Researcher: A methionine on a loop of the target lies against the starting design, a 94-residue minibinder. The target is a TfoX N-terminal domain-containing protein from Actinomycetes.

Target: MKAHNPHELLARLNEIAAGLPFEVTTRPMMGGFIGYADGKVFVSISSGGLGVKLLPADQERALARPGATRMRHSADQPYSKTYITLSDKDIADDDVLTEWLLLAAKTAPAPKPRKKS

Starting binder: SSFEKKQIAKQAGVDVDELEDDGEAVVEYEGRKYDVRMYKYKNEDGKWERWIFIYYNGKFVDYPGQIEDEDEDVEDVVEDAIDDYEISDYLDQQ

Predicted starting complex, target first:
């Protein structure tokens, strides 16, 4: 798995998602994709890698893994306060990737209610 | 603008000449007014893909893409991008 090709990362996400207990959908963003678990944002994909959206304590645990980093959505933005980019080794490991995706989905915030029609 | 079309062309792998202007709007969200500029092109499947450039006080912040789905409002796409791409945190640190 090459982290610098967003389409390959999307294919990897979809491969694992087939076994997950929620529906994964995605939206294109600049240079990548945002992923949703039953409509709740939980992952971000860019040329820099695949990041999972986590609560602070889980972020600390993810960052302790070799090769994990805080995600930067673009060169002009600060490092994300919530998304942690997983290492290529962890993305390639079915059990490890599944664990982080499940955790991100479990703690994903509900989307804000829409106020329009 | 020429810059925005060049960015889309680079990312989507299309010719700049294939891009059409798709309008402008203002989206107010969480106390901020965002200016948006939109472009579209017809993909290989014959479906329109839209790209939305988001600006705040003249500063570029993001450009989310949207595969053709006429049910989804531009305001919803922009608000989702602001939330999911953490744009408010970015602007708060400016």
């Amino acid at each position: 798995m090459k982290a610098h090709n967003p389409h390959e990362l999307l294919a990897r996400l979809n491969e694992i998602a087939a076994g997950l207990p929620f529906e994964v959908t995605t939206r294109p963003m600049m240079g990548g994709f945002i992923g949703y678990a039953d409509g709740k944002v939980f992952v971000s994909i860019s040329s820099g890698g695949l990041g999972v959206k986590l609560l602070p304590a889980d972020q600390e645990r993810a960052l302790a893994r070799p090769g994990a980093t805080r995600m930067r959505h673009s060169a002009d933005q600060p490092y994300s306060k919530t998304y942690i980019t997983l290492s290529d080794k962890d993305i390639a490991d079915d059990d490890v990737l599944t664990e982080w995706l499940l955790l991100a989905a479990k703690t994903a915030p509900a989307p804000k209610p829409r106020k329009k029609s | 603008s020429s810059f925005e079309k060049k960015q889309i062309a680079k990312q989507a792998g299309v010719d700049v000449d294939e891009l059409e202007d798709d309008g402008e709007a203002v989206v107010e969200y969480e106390g901020r007014k965002y200016d948006v500029r939109m472009y579209k092109y017809k993909n290989e499947d014959g479906k329109w893909e839209r790209w939305i450039f988001i600006y705040y006080n003249g500063k570029f912040v993001d450009y989310p893409g949207q595969i053709e789905d006429e049910d989804e409002d531009v305001e919803d796409v922009v608000e989702d991008a602001i939330d999911d791409y953490e744009i408010s945190d970015y602007l708060d640190q400016q």

Modeller: That is target M30, just past a strand carrying R27, P28 and M29. The site also includes target I34, Y36, V41 and Y83 on strands, and several lysines and arginines. All structures and binding outcomes here are computed predictions, and none has been measured.

Researcher: Each candidate makes swaps in the parent, the best binder so far. Take K47E/Y63E/G65P. K47 has no steady contact, loop residue Y63 packs on target M30, and Y63 and G65 make backbone hydrogen bonds to target M30 and P28. Which is predicted to bind more tightly, candidate or parent?

Modeller: The parent. E63 packs on target M29, while E47 and P65 make no steady contact. Losing both backbone bonds may explain it, though no single swap can be blamed.

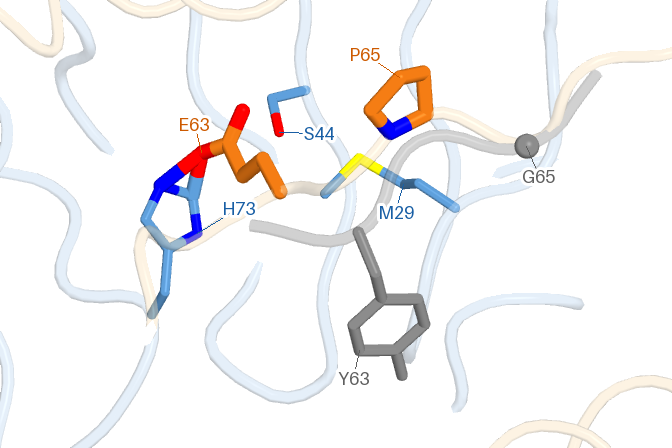
Y63E and G65P near target M29, S44 and H73, with the old binder overlaid; old side chains are gray, new ones orange and target residues blue. The close-ups each come from a single predicted structure, whose polar contacts are dashed; some don't hold up in repeat predictions, and the text doesn't count them.

Researcher: In Y39V/D62P/G65P, strand residue Y39 has no steady contact, D62 grazes target M29 and M30, and G65 bonds to target P28. Is predicted binding more or less avid?

Modeller: More avid, so this becomes the parent. The pose shifts: P65 packs on target M29, P62 grazes target Q77, and binder W51 settles on both methionines. Burying those greasy side chains plausibly helps. G65P appears in both candidates, so it does not decide the outcome alone.

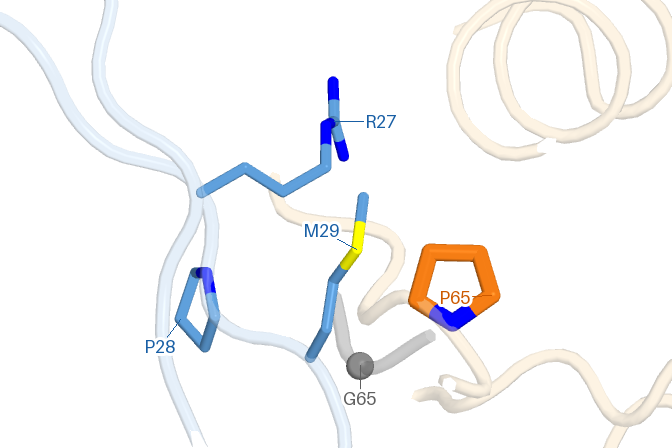
G65P beside target R27, P28 and M29.

Researcher: Consider P62L/P64L/E72D/Q93M. P62 grazes target Q77, P64 packs on and backbone-bonds to target M30, E72 salt-bridges target R27, and Q93 rests on target P78. Is this a stronger predicted binder?

Modeller: No, far weaker, with no reliable pose. Removing two prolines might loosen the loop, and aspartate has less reach, but the cause is unresolved.

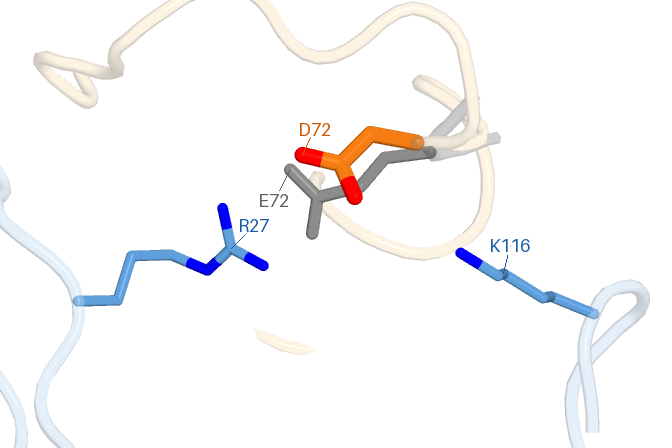
E72D, overlaid on the parent's pose, with target R27 and K116.

Researcher: D84, in the binder's second helix, packs on target I34, Y36 and V41 and hydrogen-bonds to Y36 and Y83. Does D84R gain or lose predicted affinity?

Modeller: It loses a great deal, and no placement is convincing. Arginine is probably too long for this niche, and cannot accept a hydrogen bond as aspartate does.

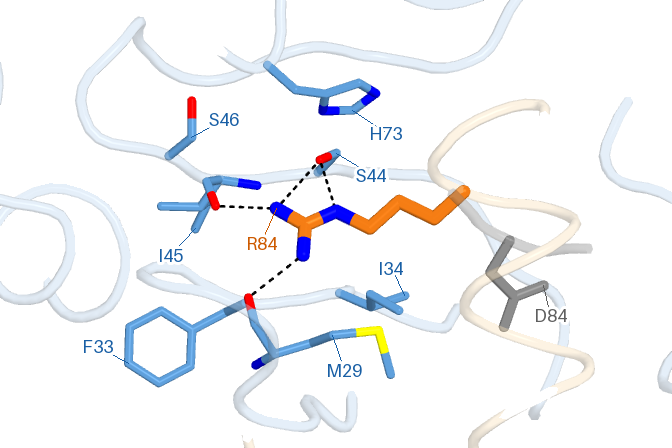
D84R among target M29, F33, I34, S44 and H73.

Researcher: I67 brushes target R27, E79 salt-bridges target R114, and Q93 rests on target P78. What does I67V/E79R/Q93L do to predicted affinity?

Modeller: It reduces it. V67 still brushes target R27, R79 only grazes target R114, and L93 has no steady contact. The lost charge pair or lost packing could each contribute.

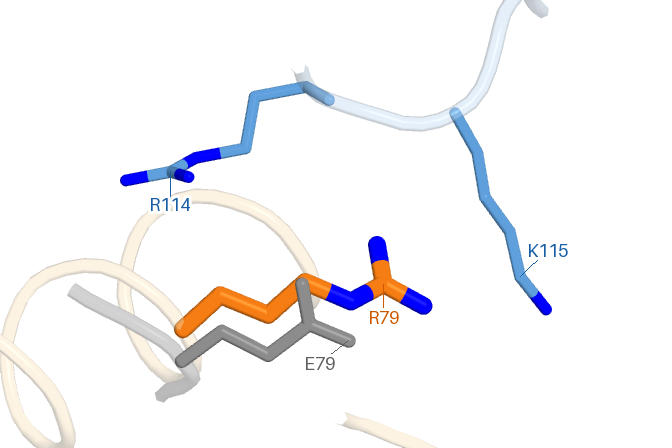
E79R beside target R114 and K115.

Researcher: Loop residue E86 hydrogen-bonds to target S80 and T82 and the backbone of K81 and T82, and packs on Y83. Is modelled binding impaired by E86R?

Modeller: Yes, severely, leaving no dependable pose. That target loop seems to offer hydrogen-bond donors suited to a carboxylate, and arginine would also bring positive charge near target K53.

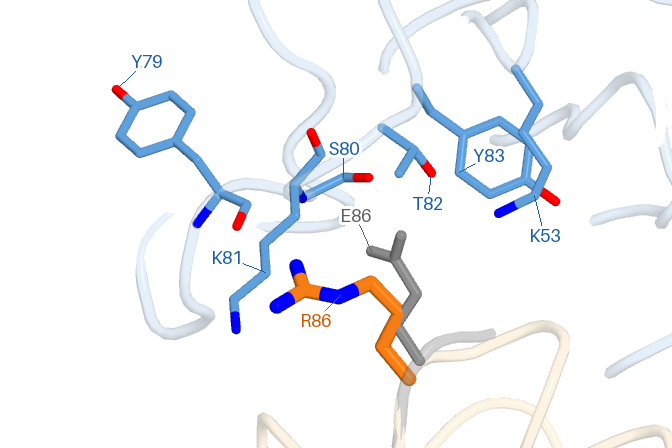
E86R, overlaid on the parent's pose, with target K53, S80, T82 and Y83.

Researcher: D84V changes the aspartate lying against target I34, Y36 and V41. Which is expected to bind more tightly, this or the parent?

Modeller: The parent, by far. The pose shifts, and V84 keeps the packing on target I34 but loses the bonds to Y36 and Y83, its backbone bonding to H73 instead. With arginine also faring badly, I infer that the niche needs a small hydrogen-bond acceptor.

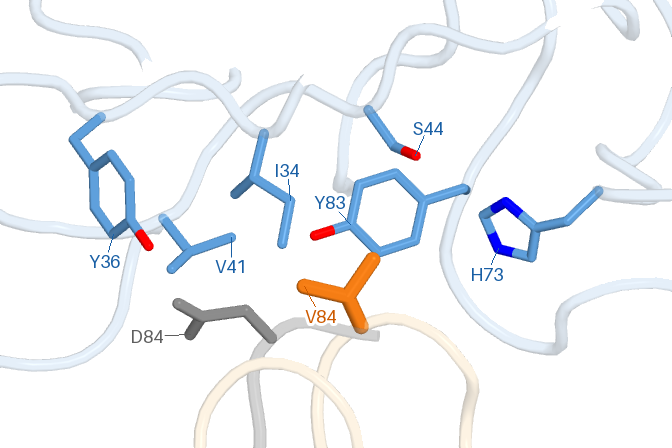
D84V with target I34, Y36, V41, H73 and Y83.

Researcher: For Q11Y/Y63F/I67M/E68V, Q11 packs on target M30, Y63 packs on target M29 and hydrogen-bonds to H73, I67 brushes target R27, and E68 packs on target P28. More or less avid, as predicted?

Modeller: Much less. Y11 still meets target M30 and M67 takes up target P28, but F63 and V68 make only glancing contacts. Binder W51 leaves target M30 and binder P65 leaves target M29. The missing hydroxyl or the rearranged loop may be responsible.

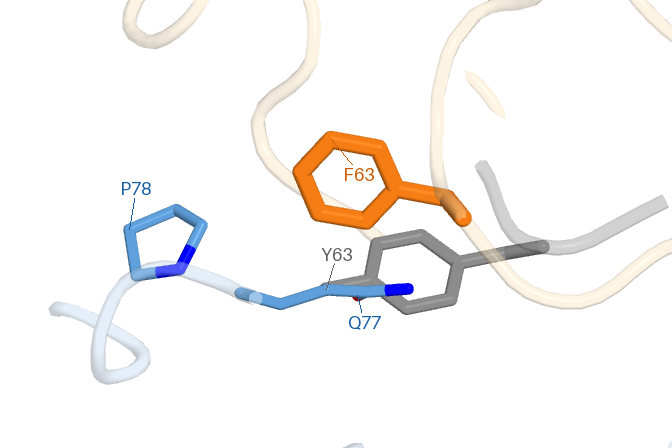
Y63F near target Q77 and P78, with the old binder overlaid.

Researcher: In Q66L/E68D/E72D/E86D, Q66 makes backbone bonds to target R27 and P28, E68 packs on P28, E72 pairs with R27, and E86 holds target S80 and T82. Is it predicted to be stronger?

Modeller: No, much weaker, with no trustworthy pose. All three acids keep their charge but shorten, so reach may matter, although Q66L confounds that reading.

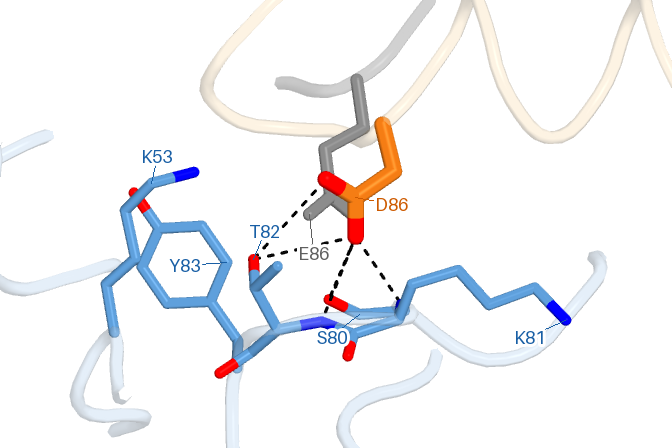
E86D with target K53, S80, K81, T82 and Y83.

Researcher: P64 packs on target M30 and bonds to it backbone to backbone. Does P64S gain or lose predicted affinity?

Modeller: It gains, and is carried forward. S64 keeps the backbone bond without the packing, and binder E86 picks up a salt bridge to target K53. A more flexible loop may let the binder seat better, though local contacts don't explain the gain.

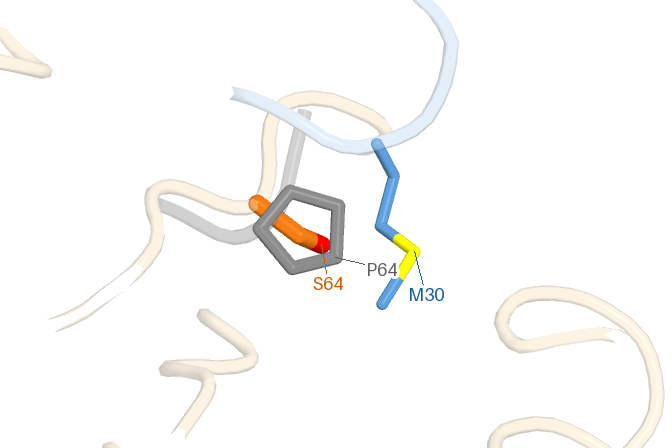
P64S beside target M30.

Researcher: Q11, in the first helix, now only skims target M30. What does Q11L do to predicted affinity?

Modeller: It leaves it about the same, so the parent stays. Leucine also just skims that methionine, probably too distant for its greasiness to count.

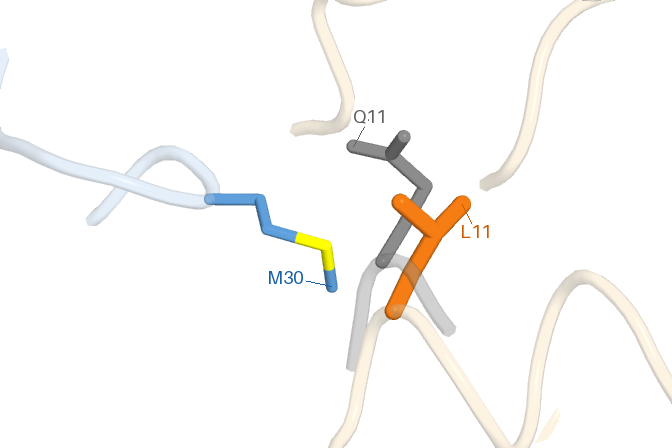
Q11L beside target M30.

Researcher: With Q11V/P65F/D84V/Q93I, Q11 skims target M30, P65 skims target R27 through M29, D84 bonds to target Y36 and Y83, and Q93 rests on target P78. Is modelled binding impaired?

Modeller: Yes, greatly. All four new side chains pack on the target, F65 against R27, M29 and I34. Yet V84 again lacks the aspartate's hydrogen bonds, and since that swap hurts alone, it is the likeliest cause.

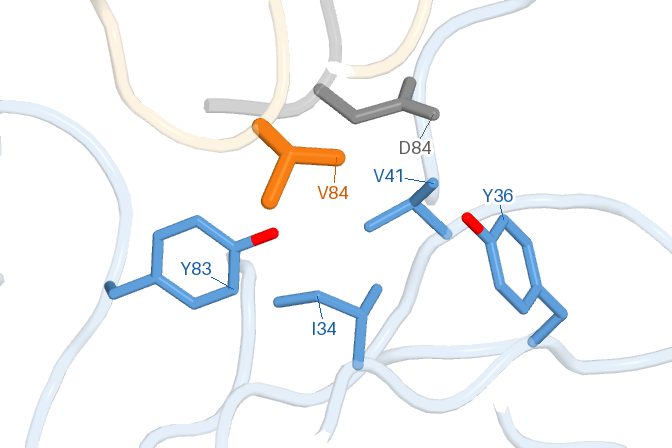
D84V with target I34, Y36, V41 and Y83.

Researcher: In A12S/E79N/E86K, A12 grazes target M30, E79 pairs with target R114, and E86 pairs with target K53 while bonding to S80 and T82. Does candidate or parent have the tighter predicted binding?

Modeller: The parent, by a wide margin; the candidate has no credible pose. Lysine facing target K53 should repel, echoing E86R, though the other swaps may contribute.

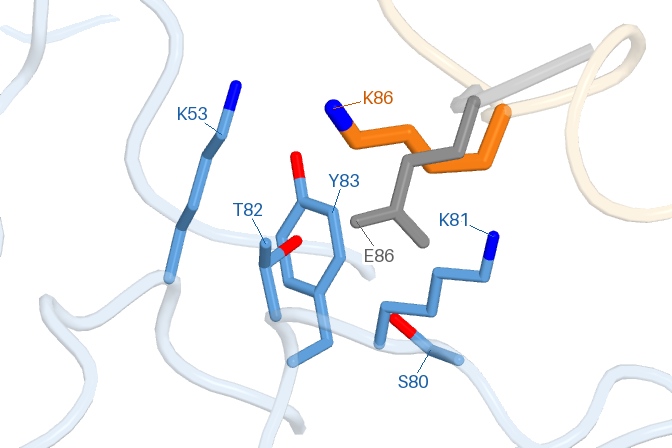
E86K with target K53, S80, K81, T82 and Y83.

Researcher: Take Y29E/W51F/Y63E. Binder Y29 hydrogen-bonds to target R114, strand residue W51 covers target P28, M29 and M30, and Y63 packs on target H73. Is predicted binding more or less avid?

Modeller: Far less. Binder E29 salt-bridges target K112 and K115, and E63 packs on target M29 and H73, but F51 has no steady contact. The new charge pairs may not compensate for losing tryptophan's broad face.

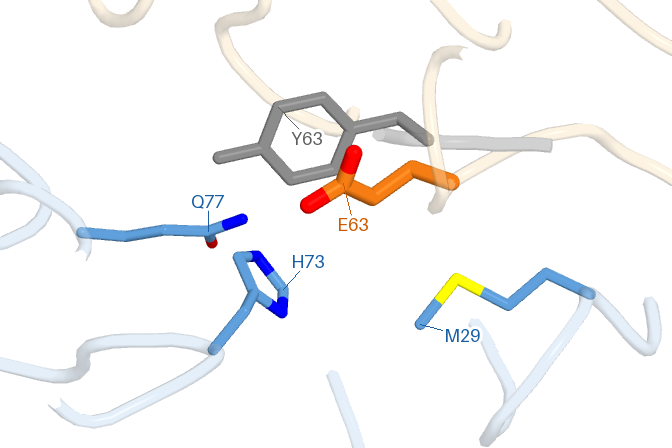
Y63E with target M29, H73 and Q77.

Researcher: For Q7E/M38I/Y41I/D83Q, Q7 and M38 have no steady contact, Y41 grazes target M30, and binder D83 salt-bridges target K112 and R114. Is this a stronger predicted binder?

Modeller: Yes, stronger, and it becomes the parent. Q83 packs on target K112 and bonds to its backbone, while binder D76 gains a salt bridge to target R114. The other three positions show no change in contacts. A neutral amide might ease crowding among the helix's acids, but no swap is isolated.

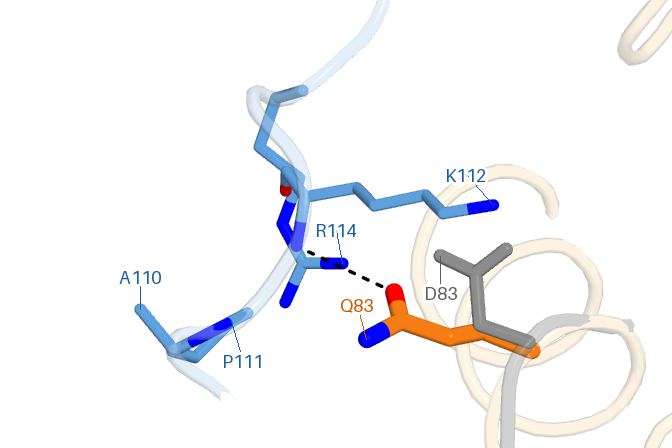
D83Q with target A110, P111, K112 and R114.

Researcher: In P62T/I67W/Q83M, P62 grazes target Q77, I67 brushes target R27, and Q83 bonds to target K112's backbone. Is predicted affinity gained or lost?

Modeller: Lost, heavily, with no clear pose. Tryptophan may crowd the loop and methionine lacks glutamine's amide, but both explanations are guesses.

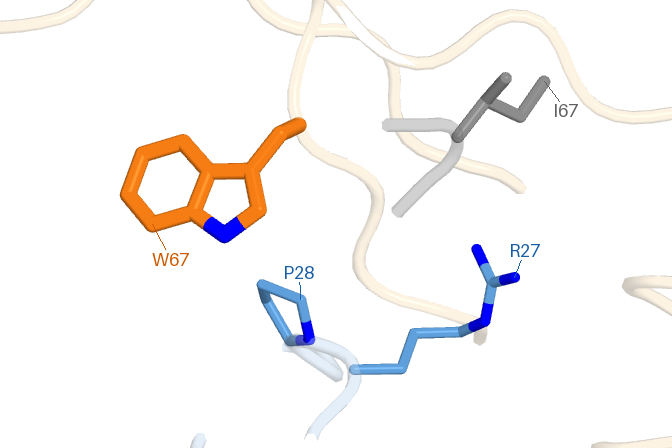
I67W, overlaid on the parent's pose, with target R27 and P28.

Researcher: E75 grazes target K115, E86 holds target K53, S80 and T82, and Q93 rests on target P78. What does E75N/E86S/Q93E do to predicted affinity?

Modeller: It lowers it sharply. S86 keeps only a hydrogen bond to target K53, while N75 and E93 make no steady contact. Serine probably lacks the reach and charge to replace glutamate, though it doesn't change alone.

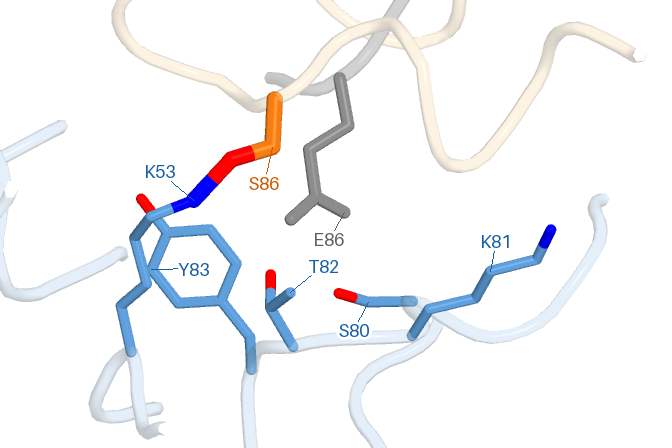
E86S with target K53, S80, K81, T82 and Y83.

Researcher: Which design comes out best overall?

Modeller: The one combining Y39V/D62P/G65P, P64S and Q7E/M38I/Y41I/D83Q. It is predicted to bind far better than the start, with a confidently modelled interface.

Final binder: SSFEKKEIAKQAGVDVDELEDDGEAVVEYEGRKYDVRIVKIKNEDGKWERWIFIYYNGKFVPYSPQIEDEDEDVEDVVEDAIQDYEISDYLDQQ

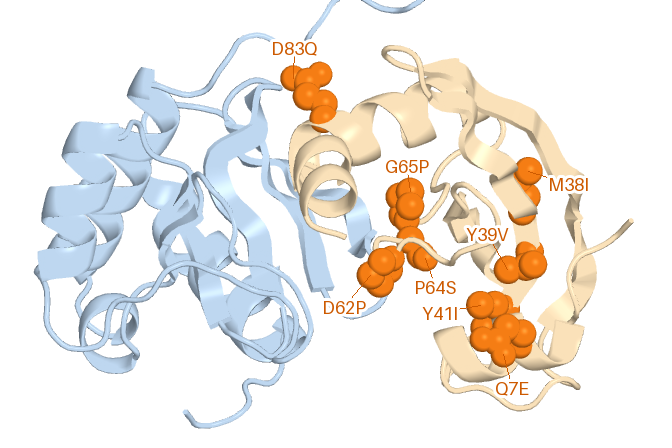
The final complex, with the target pale blue, the binder pale orange and side chains that differ from the start as orange spheres.

Researcher: What does this target want from a binder?

Modeller: The predictions most clearly favor two acids: binder D84, a short acceptor for target Y36, and binder E86, a longer one for target K53, S80 and T82. Every candidate changing either fares far worse, including single swaps.

They also favor covering target P28, M29 and M30 with binder W51, P65 and Y85, while binder S64 and Q66 bond to that stretch's backbone. Of the swaps that are kept, only P64S is shown to help on its own. Around the edges, binder E72 pairs with target R27, and binder D76 and D80 with target R114, although neutral Q83 serves beside target K112.

The predictions argue against positive charge at binder 84 or 86 and against trading the hydrogen bonds at 84 for hydrophobic packing. Less certainly, because those swaps come in groups, they discourage shortening E86, removing the charge of E79 or shrinking W51.